Point mutations in a minibinder designed against a Helicobacter GTP cyclohydrolase 1 type 2 homolog

Target sequence: MDTIQHLYNLCDFNSPFNTQESWDNSGLNIGSYTQDFEQIYLALELNWQIAHTMSPNSVILTHHPLFFKSIKNFDFTSYPANLASILIAKKCALIAMHTNFDKSHLNEFFTQKILGFEDFKQDGLMCWGEIASRPLESLVLELKAKLKLKYLRMSQTSEQVSKIFVICGSGFSQIATIAKIAPNDGLLISGDLKYHDAMIAKTLGLNLLEIPHYESEKYFTQIFDSILKNAGCQAIIADSKNPITYL

Starting binder, 68 residues: SAIEAAARREADALSREDYDHHPMGALLPPDASPGERRRFFRQMYDGVLAVLREMAAREEIRRQLRAL

Modelled complex:
Amino acid sequence: MDTIQHLYNLCDFNSPFNTQESWDNSGLNIGSYTQDFEQIYLALELNWQIAHTMSPNSVILTHHPLFFKSIKNFDFTSYPANLASILIAKKCALIAMHTNFDKSHLNEFFTQKILGFEDFKQDGLMCWGEIASRPLESLVLELKAKLKLKYLRMSQTSEQVSKIFVICGSGFSQIATIAKIAPNDGLLISGDLKYHDAMIAKTLGLNLLEIPHYESEKYFTQIFDSILKNAGCQAIIADSKNPITYL
Amino acid sequence: SAIEAAARREADALSREDYDHHPMGALLPPDASPGERRRFFRQMYDGVLAVLREMAAREEIRRQLRAL
Repeated sequence: MDTIQHLYNLCDFNSPFNTQESWDNSGLNIGSYTQDFEQIYLALELNWQIAHTMSPNSVILTHHPLFFKSIKNFDFTSYPANLASILIAKKCALIAMHTNFDKSHLNEFFTQKILGFEDFKQDGLMCWGEIASRPLESLVLELKAKLKLKYLRMSQTSEQVSKIFVICGSGFSQIATIAKIAPNDGLLISGDLKYHDAMIAKTLGLNLLEIPHYESEKYFTQIFDSILKNAGCQAIIADSKNPITYL
Repeated sequence: SAIEAAARREADALSREDYDHHPMGALLPPDASPGERRRFFRQMYDGVLAVLREMAAREEIRRQLRAL
């Protein structure tokens, strides 16, 4: 029987928790470090089905924290405390691997292995590099085919691009920073594109491509399963489908 | 029932932990008062008890169905 502290240390060794963003809540979200566990689960995030079907005395490793910020009331009738109540009652724990894992593994894996930008490097919150200048439209069609997605959303400000920036999940808060580096020739690829993100980017001369949040982050379980197997651990992948359907 | 009593005992054990050092206390804001801290853990205790009661009731139903 291993303790949560031992698993936490394995996670920290592979993706140091102290490299997470200052606003983030990577680490132990539910349970105690001295708690034993018998089974590891992997998922993008905890949901109702996973909470009910997890074996007692287990730990789940997630990409998304269950608790993103401090709370004064443990309202067990509402998300997220309702799910936490189930895990606590089952003697289960949750460890989140969020922005530290984006930086150490996820962004680079998605950018290099999935999108095919093999020379790009992680730098801060994003994975980025340069390409020979090419038409944006042809690049987007190529990526759409590679990802096997029926729909992508974009906001175009130039015909050609030569610098590409990738942030898995939600990263359009970085538009202003990236536009300073790559005026008129940059492309930011991320998820959760909002109308006003596009308005800001058009003003600043930055092209935007939205890849759905789930589609860039779903590789979390695959990557971490490999980390655990290399350490002699076994896990159940409990992930579910994209909660958003495209028609 | 014996299942309900067991669920209550497990929830009561949780409520008697030292609130100052309980690991779930990390969810509270750093400036939470001692009263706010006690309320938070009481609410957590109530949630855990509700889940344990539901689990005990579901296990009793399953036991009855297997006996048919």

The site combined target loops bearing Ile30, Ser32 and Phe67 to Phe76 with a helical patch from Ser85 to Lys90. The binder's second helix and following loop lay against the loops, while its third helix ran from target Lys72 across Phe74 and Phe76 to the helical patch. All structures and effects were computed by prediction, and none was measured.

In round 1, A50G left predicted affinity about level, and the starting design remained the running best. Ala50, in the third helix, had only grazed target Phe76, and glycine made no stable contact.

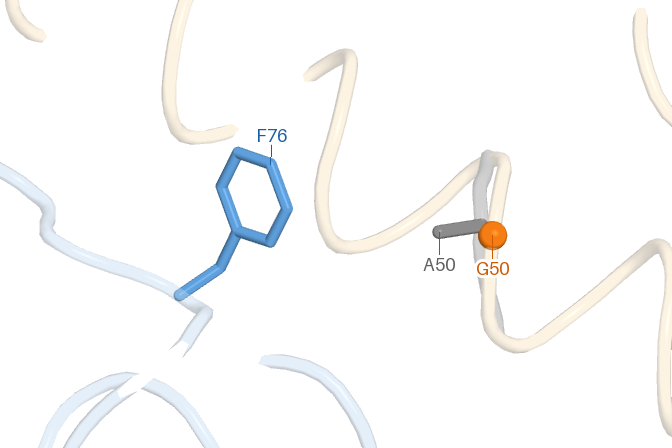
A50G beside target Phe76, with the old side chain gray, the new one orange and target residues blue. Dashes in these pictures mark polar contacts in a single prediction; a bond that most other predictions lack is treated as absent in the text.

M24W, in round 2, was predicted to impair binding and was dropped. Met24 in the second helix had rested on target Ile30, whereas tryptophan lay against Ile88, and binder Pro23 moved from target Ser32 to Leu28. The rigid indole may have been too bulky here.

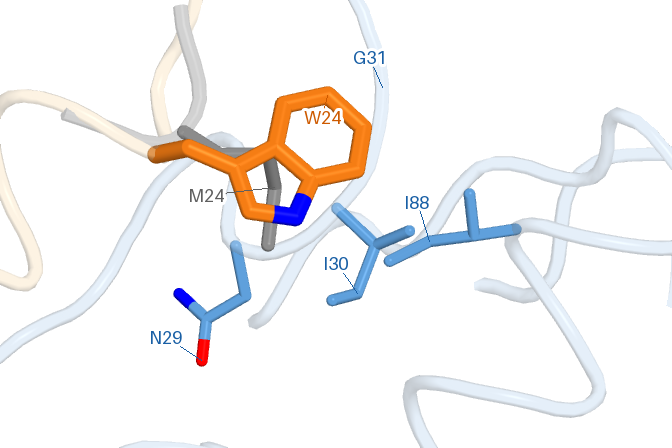
M24W with target Asn29, Ile30, Gly31 and Ile88.

Round 3 tested P29L, which sharply lowered predicted affinity and was discarded. The loop proline had nestled against target Ser70 and Lys72, but the variant could not be placed reliably. Proline's ring probably held this loop in shape.

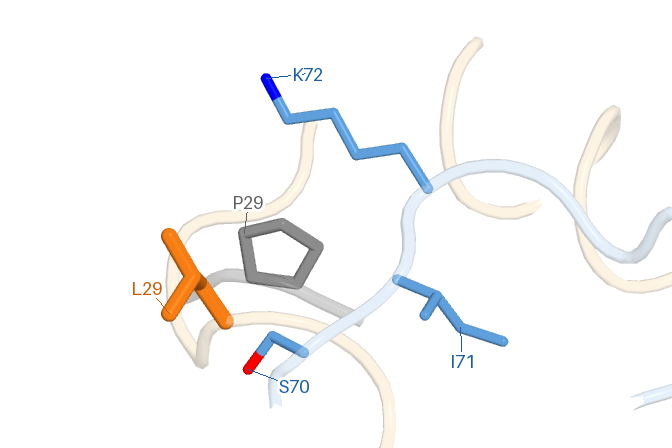
P29L with target Ser70, Ile71 and Lys72.

With D46P in round 4, the modelled interaction became much weaker, and aspartate stayed. Asp46 had leaned on target Phe76; the variant had no dependable binding mode. Lacking a backbone NH, proline likely disrupted the third helix.

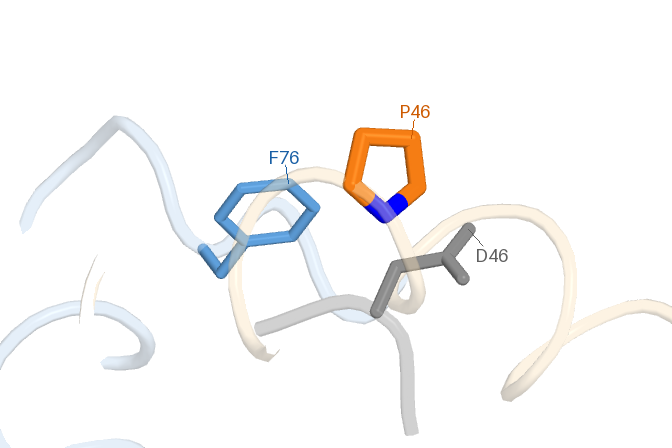
D46P, overlaid on the earlier design's pose, near target Phe76.

E36Y, in round 5, was predicted to diminish binding greatly and was set aside. Glu36 in the third helix had formed a salt bridge with target Lys72, which neutral tyrosine could not reproduce. Losing it may have contributed, although the variant's placement was too uncertain to tell.

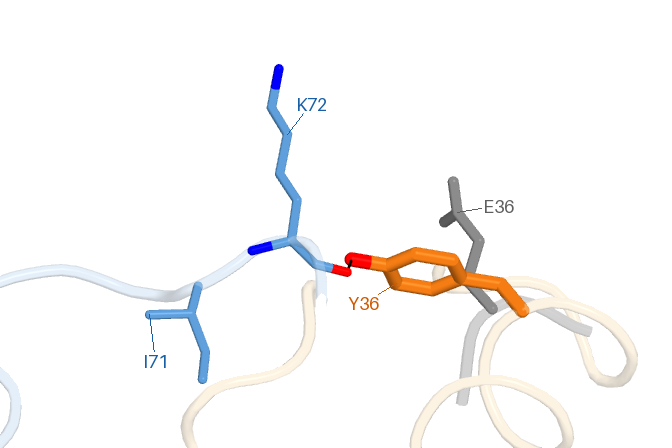
E36Y with target Ile71 and Lys72.

In round 6, G47A gave far lower predicted affinity and was rejected. Gly47 had lightly brushed target Phe76 and Ser85. Alanine pressed on Phe74 and Phe76, while the contact with Phe76 shifted from binder Asp46 to Ala50. Even a methyl group apparently unsettled the third helix's close approach.

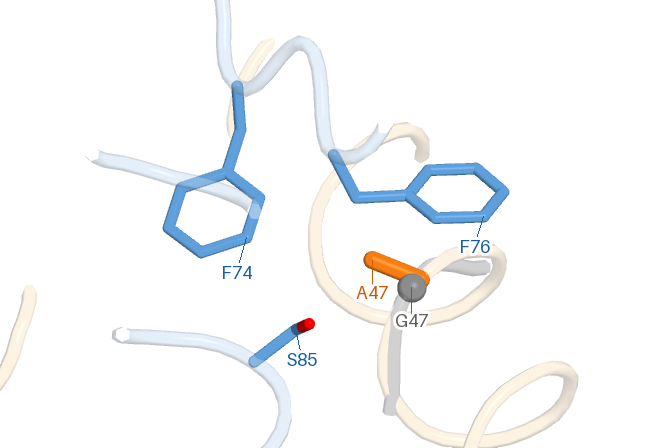
G47A with target Phe74, Phe76 and Ser85.

The L14R variant of round 7 was predicted to bind more weakly and was not kept. Leu14 in the first helix had scarcely reached target Ile88. Arginine hydrogen-bonded to the backbone of Ile88 and Ala89 and contacted Ala89 and Lys91, but repulsion from that lysine may have outweighed these gains.

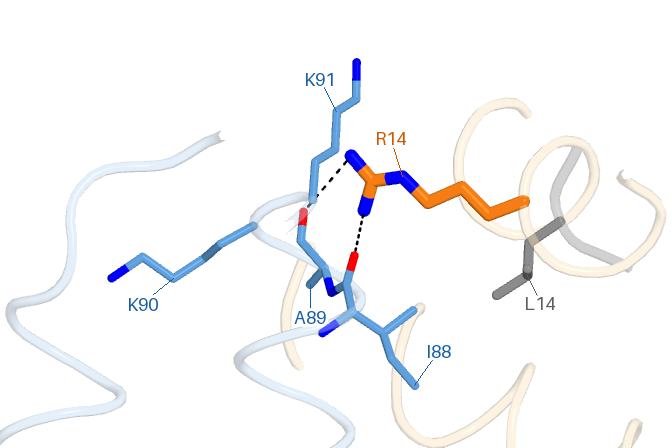
L14R with target Ile88, Ala89, Lys90 and Lys91.

Round 8 introduced F40Y, which weakened the modelled interaction and was dropped. Both rings sat against target Ile71 and Phe74. Binder Pro23 traded target Ser32 for Leu28, and binder Leu27 gained a backbone hydrogen bond to target Ser70. These shifts did not explain the result, though a hydroxyl may suit this nonpolar patch poorly.

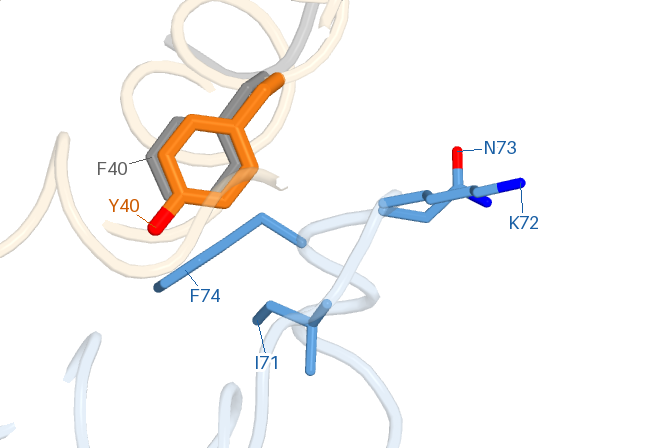
F40Y with target Ile71, Lys72, Asn73 and Phe74.

E10Q made little difference to predicted affinity in round 9, so glutamate stayed. Glu10 in the first helix had been marginally in touch with target Lys91, and glutamine made no persistent contact.

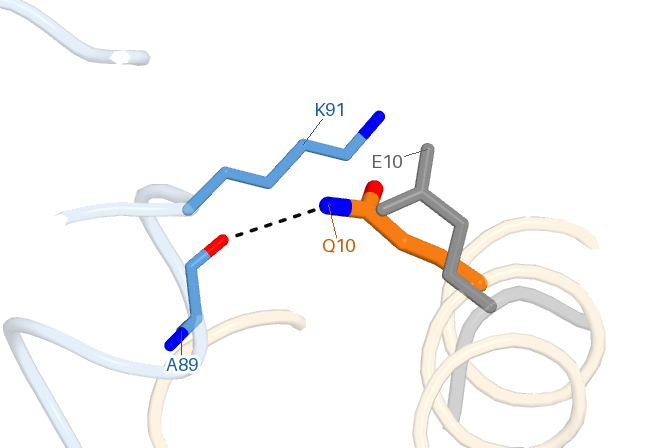
E10Q with target Ala89 and Lys91.

In round 10, H22G was predicted to improve binding and became the running best. Neither residue at this loop position held a lasting target contact. However, binder Tyr19 reached target Ile88, Pro23 exchanged target Ser32 for Leu28 and Asn29, and Met24 left target Ile30. Glycine's flexibility may have let the neighboring helices resettle.

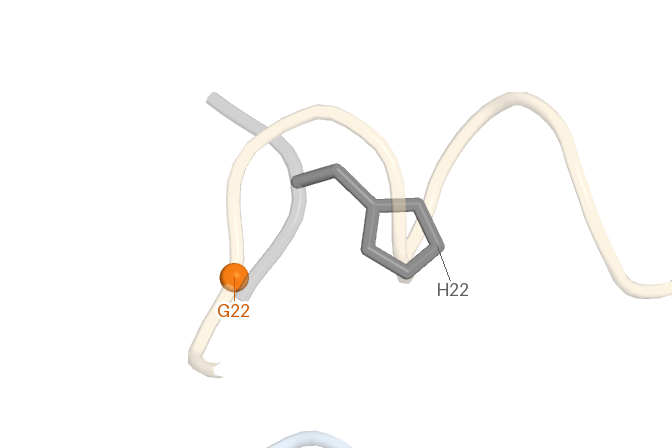
H22G, with the old binder overlaid on the new pose and no target residue near enough to draw.

F40A, in round 11, was predicted to impair binding severely and was discarded. Phe40 in the third helix had covered target Ile71, Asn73 and Phe74, whereas alanine only skimmed Phe74. The salt bridge from binder Glu36 to target Lys72 also disappeared. The ring evidently filled a space that alanine could not.

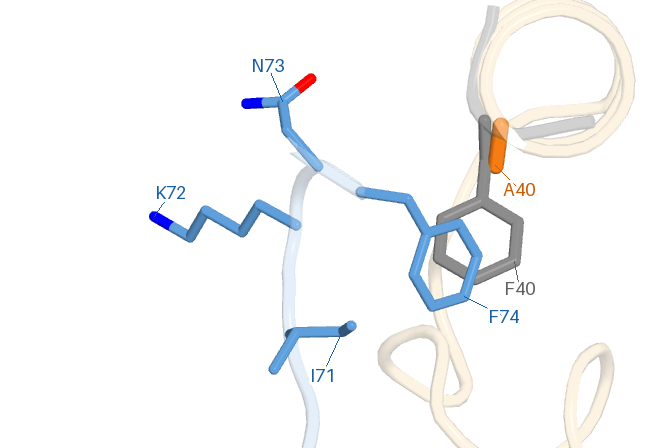
F40A with target Ile71, Lys72, Asn73 and Phe74.

After A50L in round 12, the modelled interaction was essentially unchanged, and alanine was retained. Leucine made fuller contact with target Phe76, and binder Met24 regained target Ile30. With glycine also tolerated, position 50 seemed to contribute little.

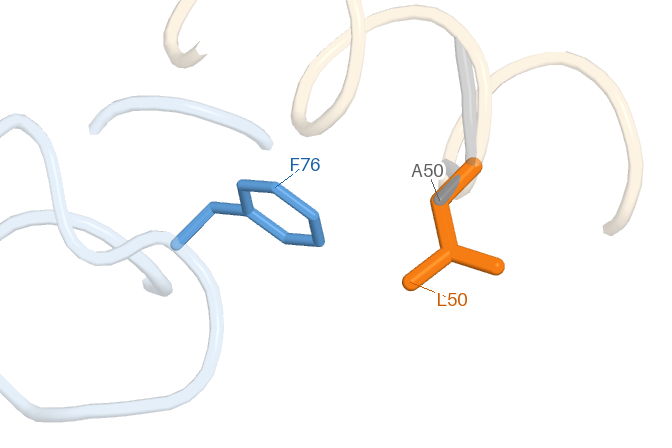
A50L beside target Phe76.

Round 13 tested G47F, for which predicted affinity was far lower, so glycine stayed. No trustworthy complex emerged. As with alanine, the likely cause was lack of room where the helix passed target Phe76 and Ser85.

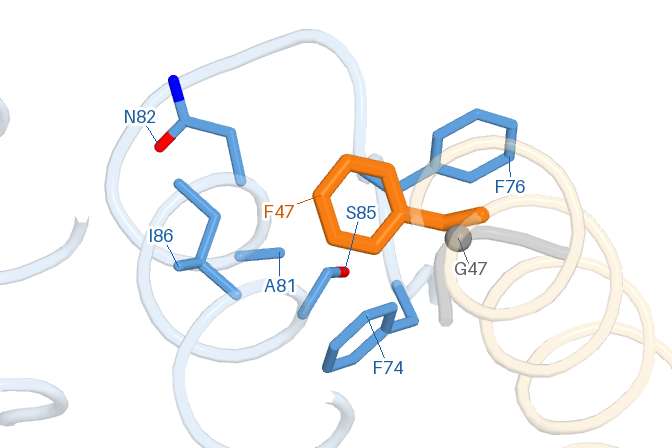
G47F, overlaid on the earlier design's pose, with target Phe74, Phe76, Ser85 and Ile86.

M24I, in round 14, was predicted to boost binding and joined H22G in the running best. Methionine had by then been resting on target Phe67, and isoleucine reached both Phe67 and Phe74. Binder Phe40 added a contact with target Lys72, while Leu27 lost a backbone hydrogen bond to target Ser70. A moderately sized aliphatic group seemed to suit this aromatic surface.

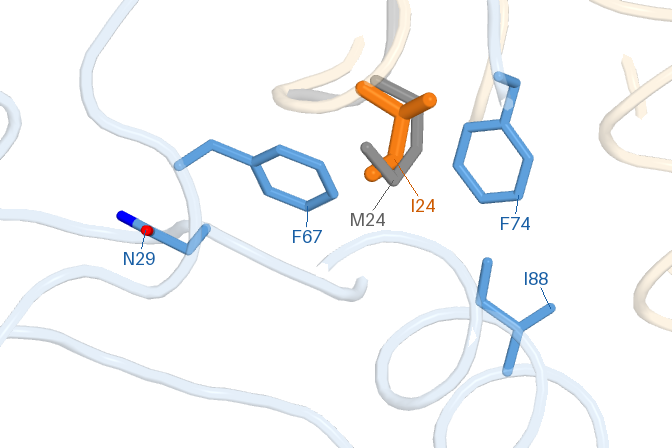
M24I with target Asn29, Phe67, Phe74 and Ile88.

With D18N in round 15, the design was predicted to bind more tightly and became the running best. Asp18 in the first helix had lain against target Ser32. Asparagine hydrogen-bonded to the backbone of target Gly31 and contacted Gly31 and Ile88. Binder Glu17 took over Ser32 with a hydrogen bond, and Leu14 settled on target Ile88. Better anchoring of this helix plausibly outweighed the contacts lost by binder Pro23, Ile24 and Met44 with target Ile30, Phe67 and Ile88, respectively.

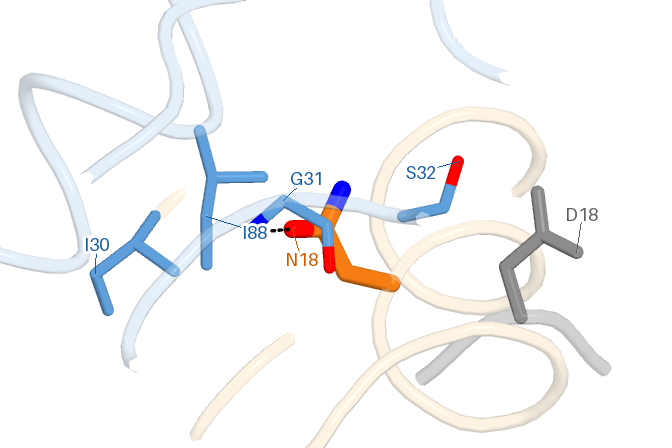
D18N with target Ile30, Gly31, Ser32 and Ile88.

The reversion I24M, in round 16, left predicted affinity about the same and was not adopted. Isoleucine had contacted target Ile30 and Phe74, whereas methionine contacted Ile30, Phe67 and Ile88. Binder Pro23 and Met44 recovered their lost contacts, and Phe40 left target Lys72. Isoleucine's earlier advantage thus appeared to depend on its surroundings.

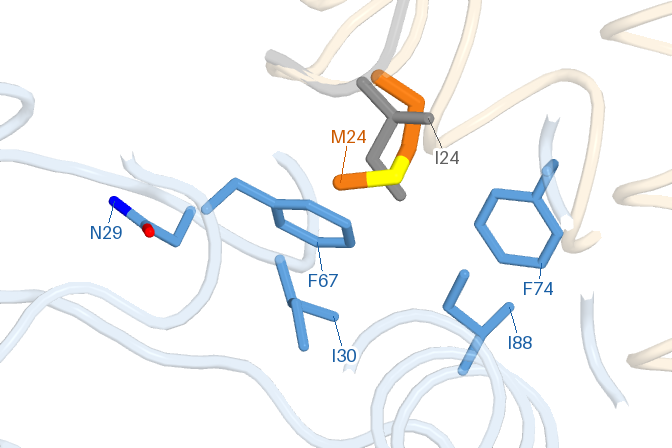
I24M with target Ile30, Phe67, Phe74 and Ile88.

In round 17, N18E had no appreciable effect on predicted binding, and asparagine stayed. Glutamate preserved the hydrogen bond to the target Gly31 backbone and lay against Ile30 and Ile88. Binder Pro23 and Ile24 regained target Ile30 and Phe67, while Glu17 lost its packing against target Ser32. Since an acidic residue served equally well, reaching Gly31 probably mattered more than removing aspartate's charge.

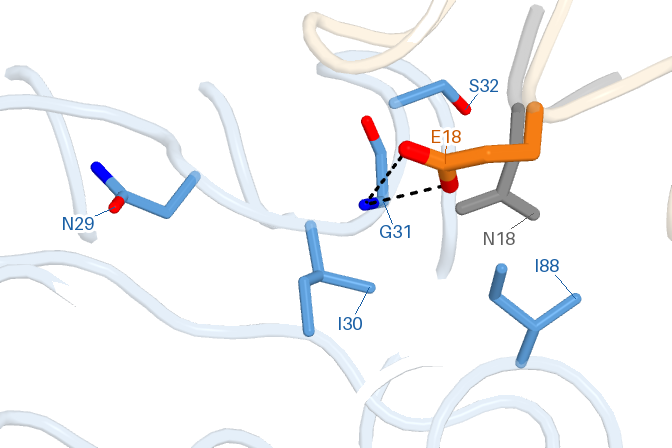
N18E with target Ile30, Gly31, Ser32 and Ile88.

The best design overall carried D18N/H22G/M24I, and its predicted affinity was much higher than that of the start, with a confidently modelled interface.

Final sequence: SAIEAAARREADALSRENYDHGPIGALLPPDASPGERRRFFRQMYDGVLAVLREMAAREEIRRQLRAL

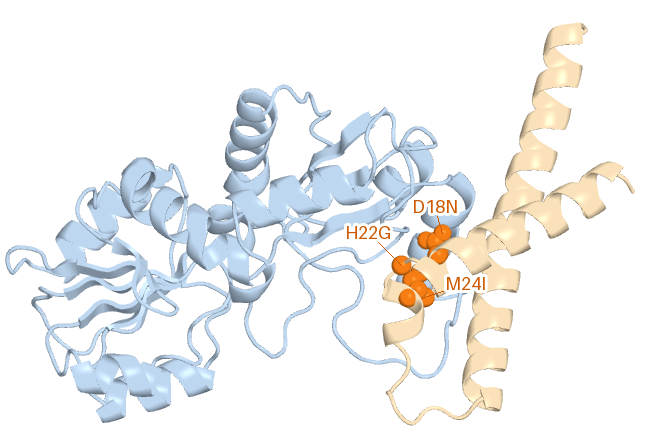
The final complex, with the target pale blue, the binder pale orange and side chains that differ from the start as orange spheres.

For this target, the predictions favored a nonpolar core: binder Phe40 against target Ile71 and Phe74, with isoleucine or methionine at binder position 24. Around it they favored proline at 29, glycine at 22 and 47, and asparagine or glutamate at 18 to engage the target Gly31 backbone. Glutamate was preferred to tyrosine at 36, although its salt bridge was absent from the final model. Position 50 was permissive, and position 10 tolerated glutamine when tested, though Glu10 ultimately paired with target Lys91.

Several binder residues supported the final interface without being varied. Leu27 made a backbone hydrogen bond with target Ile71, Arg39 and Gln43 hydrogen-bonded to target Asn73, and Val48, Val51, Leu52 and Met55 covered the helical patch. The predictions argued against adding a side chain at 47, putting proline at 46 or tryptophan at 24, shrinking or hydroxylating Phe40, and placing arginine at 14 beside target Lys91.